Biochemist: A lone tryptophan sits in this largely hydrophobic site on a bacterial coenzyme Q-binding protein COQ10 START domain-containing protein.

The target is: MYSIHKTVELPIPMEKAWDFFSRPENLSTMTPTHMNFRILNGKPKPMYAGQLISYYVSPFKGIKVLWVTEITHVTDNSFFVDEQRIGPYKLWHHQHFIKPIKNGVLVEDIVHYAMPYGFIGKILNTFLVRKKLRHIFEYRSKKLIELFGSYEH

The starting nanobody is: EVQLLESGGGEVQPGGSLRLSCAASGFTVKDYIMSWYRQAPGKQREWVSVIIFGGIIAYAESVKGRFTISRDNAKNTLYLQMSSLRAEDTAVYYCAKGDIFLGMIIPTYWGQGTLVTVKP

Co-folded model of the target and the binder:
């Protein structure tokens, strides 16, 4: 089992941060554009525990990958958890925390994941997948700063 | 742009051998996940073998010990050496270039295939 832990500080009030992150339609604004992220079945409701979110990701011409996420936990203005039910990993568990700090919020992402393909999956993670995941979360942080500004001390 | 051309198929008697080739253009074989698949008449395409970057190899259980995947980086060519061939090995064999998306290996390009027929 592997993990990634990333934080970003944003100069916005808690309520604005929660409103943004608790809306599933905002996922596409935080993913690299080449992934062609598209939520199915129109505009989803704001997040609630037990919610299923289905989307296609289209990283290559003519290929669509179905991803189904369940929102398993929600505490308003605090955190939520998403878990993969159908998708590219053997296991995907993503905790999203929003914590108040002086003049802003700390946004924290904690991901635990497992690779398919046994030993081949281990090699793919070591040399490629972990690095790509780190770049995806770096992109997410940069996009959040573009949207909301840089946090200053 | 990306092209894969299989060759080396043909008729062979049970117990015989063939070497399949897949000439690649538009990318460097050694930098990608390369696979062989096969499709018998009326059946779904099935995975046979894979070679990933760094030269790590895996085989389907049905061909393990009889088939050998390899590549020639200078010729940008993937090979499948088949030996101890059986009637159930009769299929169209496809070369595939695989890309990684998150945790998945996705065949993004296919060759047109080469027919292998093992006489009953």
């Amino acid at each position: 089992m592997y993990s990634i832990h990333k934080t970003v500080e944003l100069p916005i009030p808690m309520e604005k941060a929660w409103d943004f992150f608790s809306r599933p339609e905002n996922l596409s604004t935080m993913t690299p554009t080449h992934m062609n992220f598209r939520i199915l079945n129109g505009k989803p409701k704001p997040m609630y525990a037990g919610q299923l979110i289905s989307y296609y990701v289209s990283p290559f011409k003519g290929i669509k990958v179905l991803w189904v996420t369940e929102i398993t936990h929600v505490t308003d203005n605090s955190f939520f958890v998403d878990e993969q039910r159908i998708g590219p990993y053997k296991l995907w568990h993503h905790q999203h925390f929003i914590k108040p700090i002086k003049n802003g919020v700390l946004v924290e992402d904690i991901v635990h994941y497992a690779m398919p393909y046994g030993f081949i999956g281990k090699i793919l993670n070591t040399f490629l997948v972990r690095k790509k995941l780190r770049h995806i979360f770096e992109y997410r942080s940069k996009k959040l700063i573009e949207l909301f500004g840089s946090y200053e001390h | 742009e990306v092209q894969l051309l299989e060759s080396g198929g043909g008729e062979v008697q049970p117990g015989g051998s063939l070497r399949l080739s897949c000439a690649a253009s538009g990318f460097t074989v050694k930098d990608y996940i390369m696979s062989w698949y096969r499709q018998a008449p009326g059946k779904q395409r099935e995975w046979v073998s894979v070679i990933i970057f760094g030269g790590i190899i895996a085989y389907a259980e049905s061909v393990k010990g009889r088939f050998t995947i390899s590549r020639d980086n200078a010729k940008n060519t993937l090979y499948l050496q088949m030996s101890s061939l059986r009637a159930e090995d009769t299929a169209v064999y496809y070369c595939a270039k695989g890309d990684i998306f998150l945790g998945m290996i996705i065949p993004t390009y296919w060759g047109q295939g080469t027919l292998v027929t093992v006489k009953p």

How do they meet?

Structural biologist: Structures and outcomes here are all predictions, untested by experiment. Numbering runs sequentially along each chain. The binder's CDR2 lies against the target helix carrying I120, I123, L124 and F127. CDR3 reaches target F60, Y117 and that tryptophan, W67.

Biochemist: Does mutating the binder with I52P/F53H/D99T/F101H undermine what it already does well?

Structural biologist: Yes, severely, in the prediction. No reliable pose emerges. Binder I52 and F53 normally cover the helix, and F101 meets target M35, V57, P59 and F60, so the more polar histidines may suit these surfaces poorly.

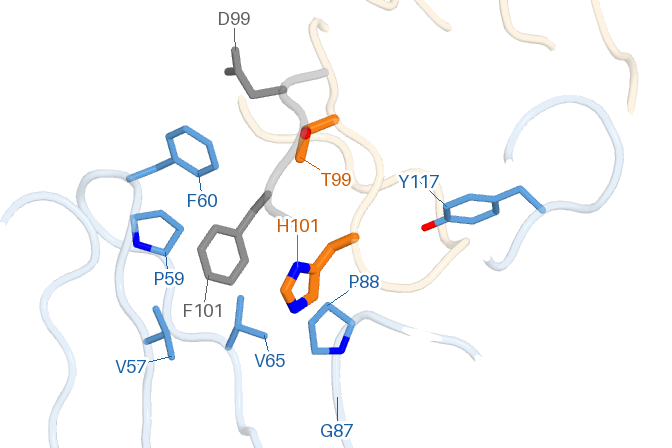
F101H/D99T overlaid on the earlier pose near target P59 and F60, with old side chains gray, new ones orange and target residues blue. In every panel, a dashed line is a polar contact in that particular model; the text counts only contacts that most of the models share.

Biochemist: Is I57T/D99E/I100V/M104K an upgrade over the start?

Structural biologist: No, it's a large predicted downgrade, with no convincing placement. Putting a charge where binder M104 touches target P88 could be costly, though the mutations aren't separated.

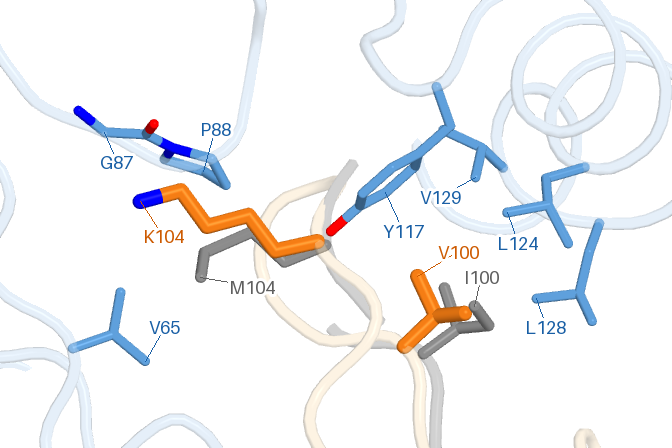
I100V/M104K overlaid on the earlier pose near target P88 and L124.

Biochemist: Is I33F/F53L/I105P/I106T an upgrade or a downgrade?

Structural biologist: A steep computed downgrade, leaving the pose uncertain. Binder I105 makes a backbone hydrogen bond to target Y117, which proline, rigid and lacking an amide hydrogen, might disrupt.

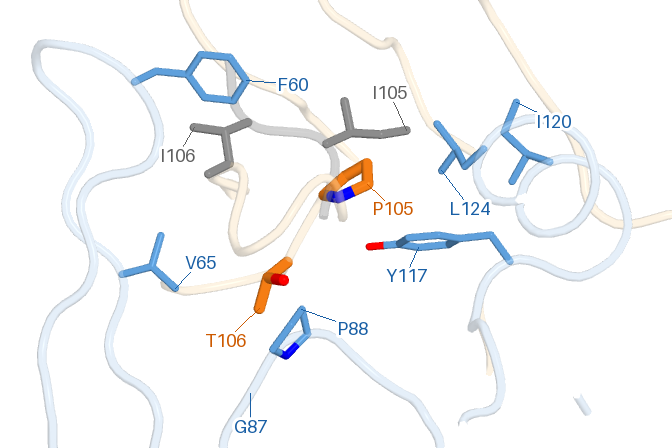
I105P/I106T near target F60 and Y117.

Biochemist: Is I100V alone likely to make the binder stickier?

Structural biologist: Yes, it's predicted to be stickier, and becomes the working design. Valine keeps the contact with target L124, adds L128 and gains a backbone hydrogen bond to K132. The shorter side chain may let CDR3 settle closer.

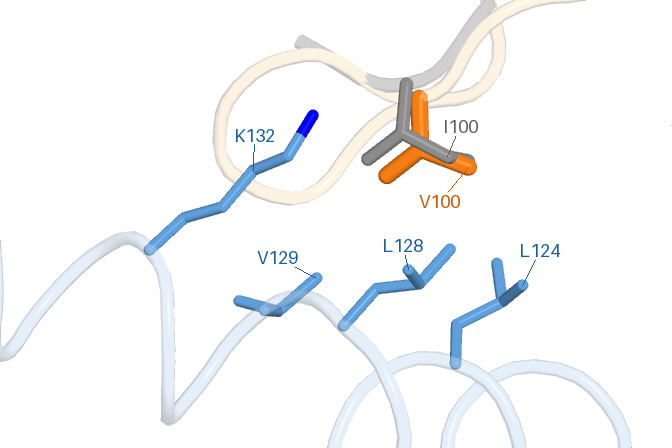
I100V near target L124, L128 and K132.

Biochemist: Does F101I undermine the working design?

Structural biologist: Yes, modelled binding worsens, so F101 stays. Its ring touches target M35, V57 and P59, whereas isoleucine meets P59 and F60. Binder L102 picks up target V57, but binder I106 loses target F60. That exchange seems unfavorable in this setting.

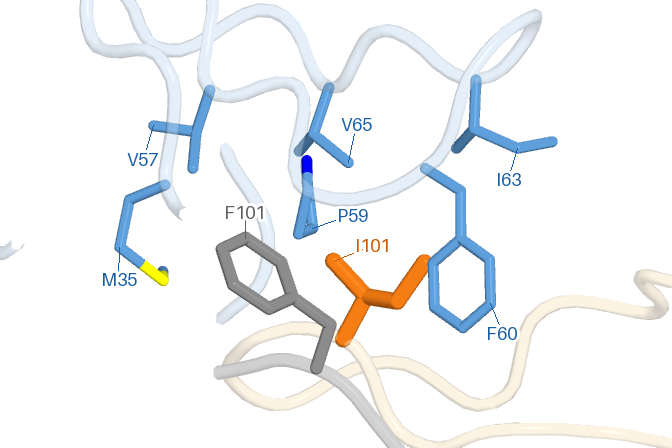
F101I near target M35, P59 and F60.

Biochemist: Is I57T/V100I/L102F/M104Y an upgrade?

Structural biologist: No, a large predicted downgrade. Binder F102 additionally reaches target L133 and I136, and binder Y104 hydrogen-bonds to the backbone of target G87. However, position 100 loses target L128 and the K132 bond. That loss, or strain from the bulkier rings, may outweigh the gains.

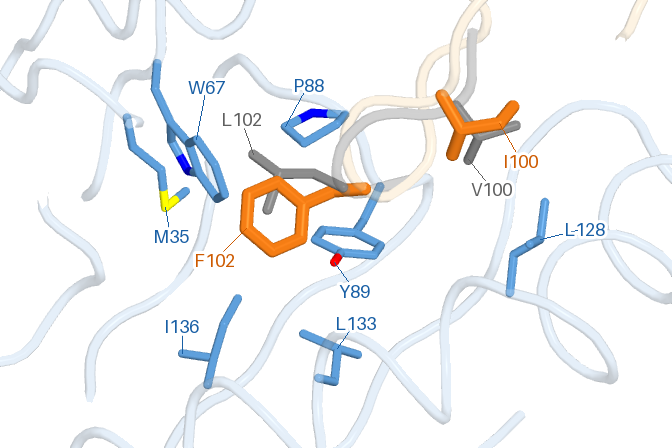
L102F/V100I near target W67, L128 and L133.

Biochemist: Which way does I57T/L102F/M104F/I105L move binding?

Structural biologist: Far downward in the prediction, with no dependable pose. Binder L102 normally nestles among target M35, W67, P88 and Y89, and binder M104 also touches that proline. Rings at both positions might crowd the loop.

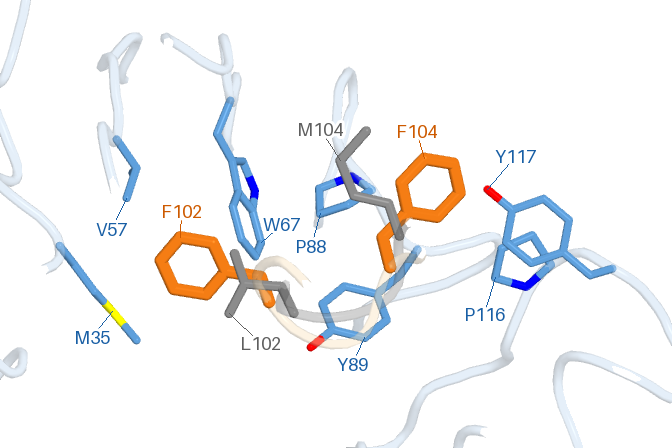
L102F/M104F near target W67, P88 and Y89.

Biochemist: Should V50L/I52R/F53K/F101Y make it stickier?

Structural biologist: No, it's expected to be much less sticky, and its placement is unresolved. Binder I52 and F53 cover target I120, I123, L124 and L128, which probably offer charged replacements little compensation for shedding water.

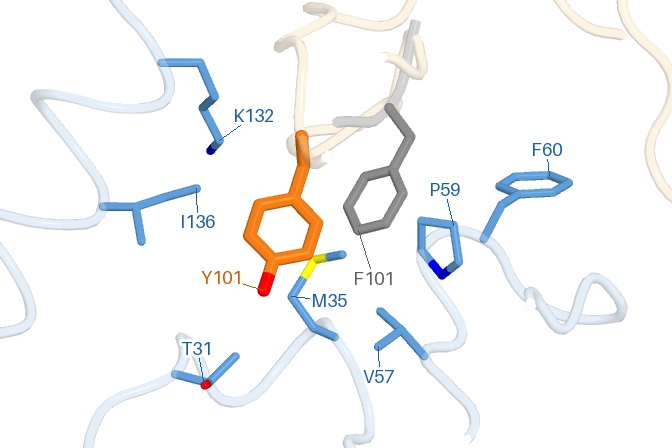
F101Y near target M35, V57 and P59.

Biochemist: Does I56F/I57T/G98S/F101I undermine the existing fit?

Structural biologist: No, it's predicted to build on it, and all four mutations carry forward. Binder F56 keeps target F119 and I123 but gives up I120, while binder T57 and S98 make little or no contact. Position 101 trades target M35 and V57 for F60 and V65. Since F101I alone does worse, its companions seem to matter, but the contacts don't show how.

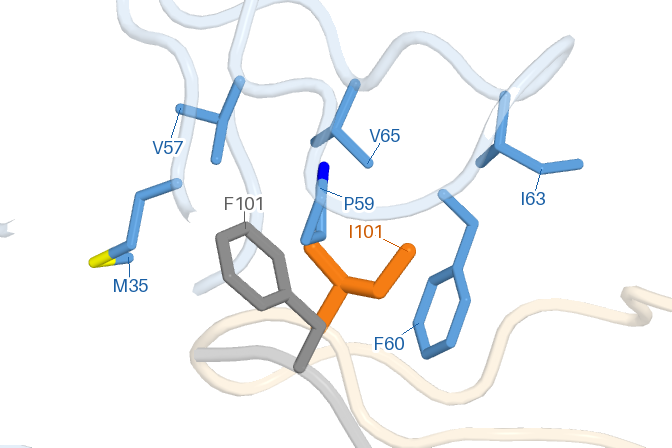
F101I near target P59, F60 and V65.

Biochemist: Is D31S/G54L/A58L/D99E an upgrade over that?

Structural biologist: Yes, a computed upgrade, and the new working design. In CDR2, L54 reaches target F127, where glycine had no lasting contact, and L58 adds target Y117 alongside I120. Binder S31 stays off the interface, and E99 still touches target F60. Broader hydrophobic coverage plausibly helps, though no mutation is isolated.

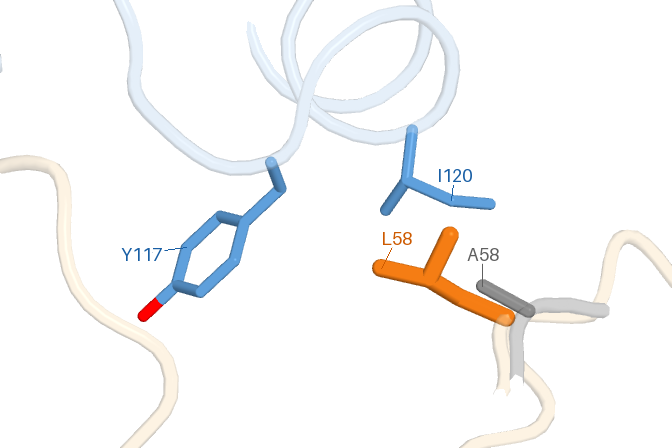
A58L near target Y117 and I120.

Biochemist: Is the F53L/L54N/L102F/M104Y variant a step up or down?

Structural biologist: A long step down in the prediction, without a trustworthy pose. Binder F53 and L54 both lean on target F127. Shrinking one and making the other polar may loosen that patch while CDR3 grows bulkier.

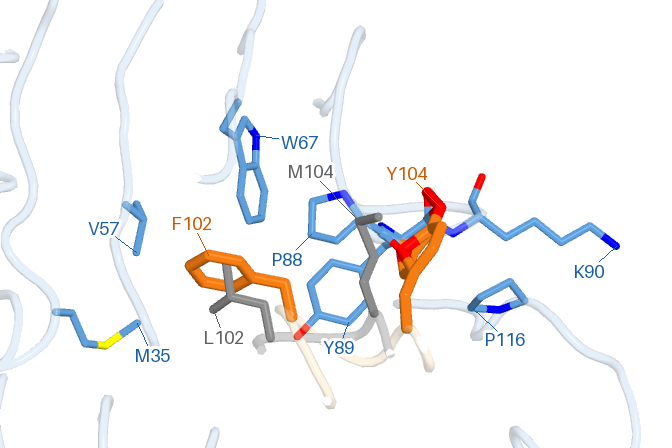
L102F/M104Y near target W67, P88 and Y89.

Biochemist: Is L54G/F56I/L58A/I101F likely to tighten binding?

Structural biologist: No, expected binding is much weaker. Restoring these starting residues removes target F127 from position 54 and target Y117 from position 58. Binder F101 regains target M35 and V57, and binder I56 regains target I120, apparently without compensating.

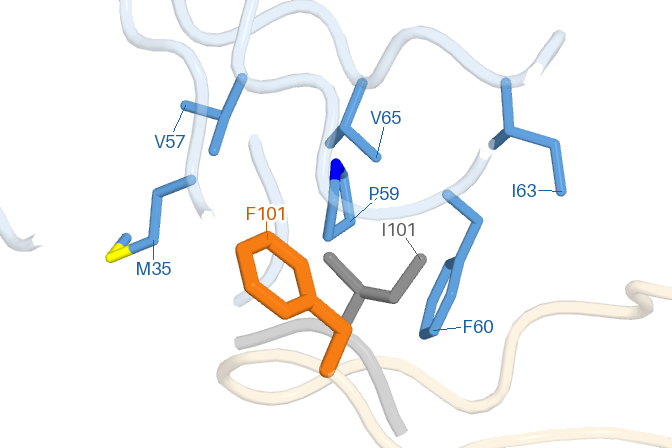
I101F near target M35, V57 and F60.

Biochemist: Does F53I/L54E/F56H/T108R undercut the working design?

Structural biologist: Yes, heavily, as modelled, and no clear arrangement emerges. Glutamate and histidine may be too polar to replace the packing against target F127, F119 and I123. Arginine also brings charge where binder T108 meets target F60.

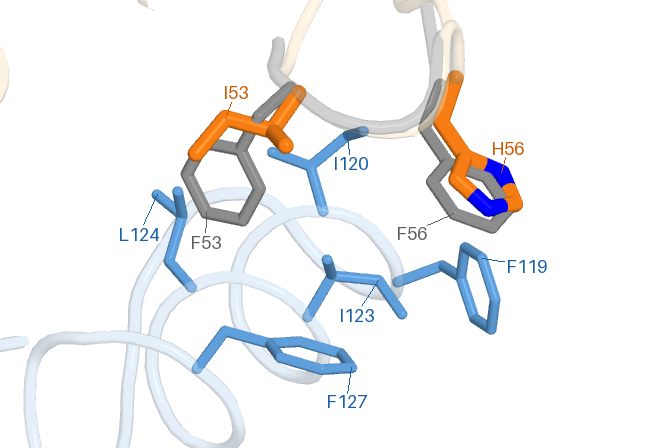
F56H/F53I overlaid on the earlier pose near target F119, I123 and F127.

Biochemist: Is I52Y/F56T/L102I/I106A an improvement?

Structural biologist: No, a major predicted downgrade. The pose is doubtful, but smaller residues at 56 and 106 could uncover target F119 and I63, and isoleucine's earlier branching might fit poorly beside target W67.

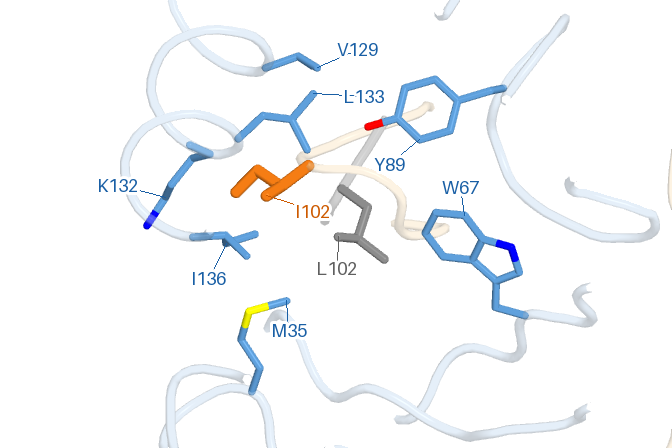
L102I near target M35, W67 and Y89.

Biochemist: And I52S/L54F/F56I/M104E, upgrade or downgrade?

Structural biologist: A large computed downgrade, with no credible placement. Serine probably cannot replace binder I52 against target I120, I123 and L124, and glutamate would put charge beside target P88.

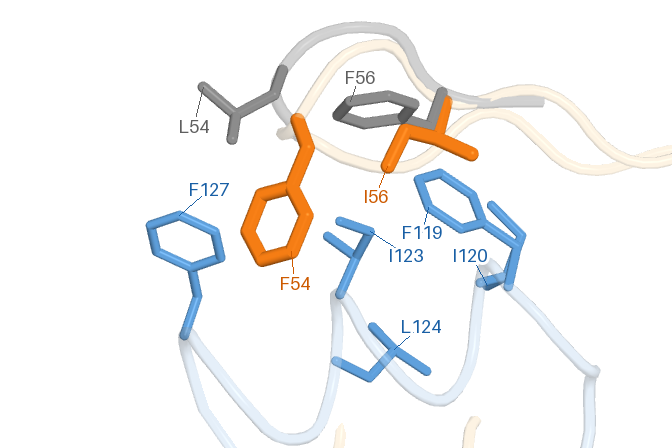
F56I/L54F overlaid on the earlier pose near target F119, I123 and F127.

Biochemist: Which design comes out best?

Structural biologist: The one carrying D31S/G54L/I56F/I57T/A58L/G98S/D99E/I100V/F101I. It is predicted to bind far better than the start, with a confidently modelled interface.

Its sequence is: EVQLLESGGGEVQPGGSLRLSCAASGFTVKSYIMSWYRQAPGKQREWVSVIIFLGFTLYAESVKGRFTISRDNAKNTLYLQMSSLRAEDTAVYYCAKSEVILGMIIPTYWGQGTLVTVKP

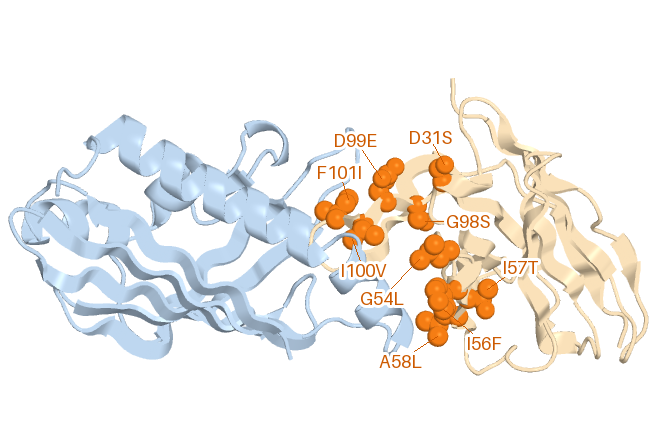
The final complex, target pale blue and binder pale orange, with side chains changed from the start as orange spheres.

Biochemist: What does this target want from a binder?

Structural biologist: The predictions favor broad, well-fitted hydrophobic coverage. In CDR2, aliphatic I52, L54 and L58 and aromatic F53 and F56 cover the target from Y117 to F127.

In CDR3, they favor moderate, nonpolar side chains. Valine at 100, with its backbone bond to target K132, is the only gain shown by a single mutation. Leucine at 102 fits against target W67, methionine at 104 against P88, and isoleucine at 105 against Y117, with another backbone bond. Isoleucine at 101 is favored only alongside other changes.

They disfavor variants that put polar or charged residues on these patches, proline at 52 or 105, or aromatic rings at both 102 and 104. Those warnings come from combined mutations, so blame for any single one remains uncertain.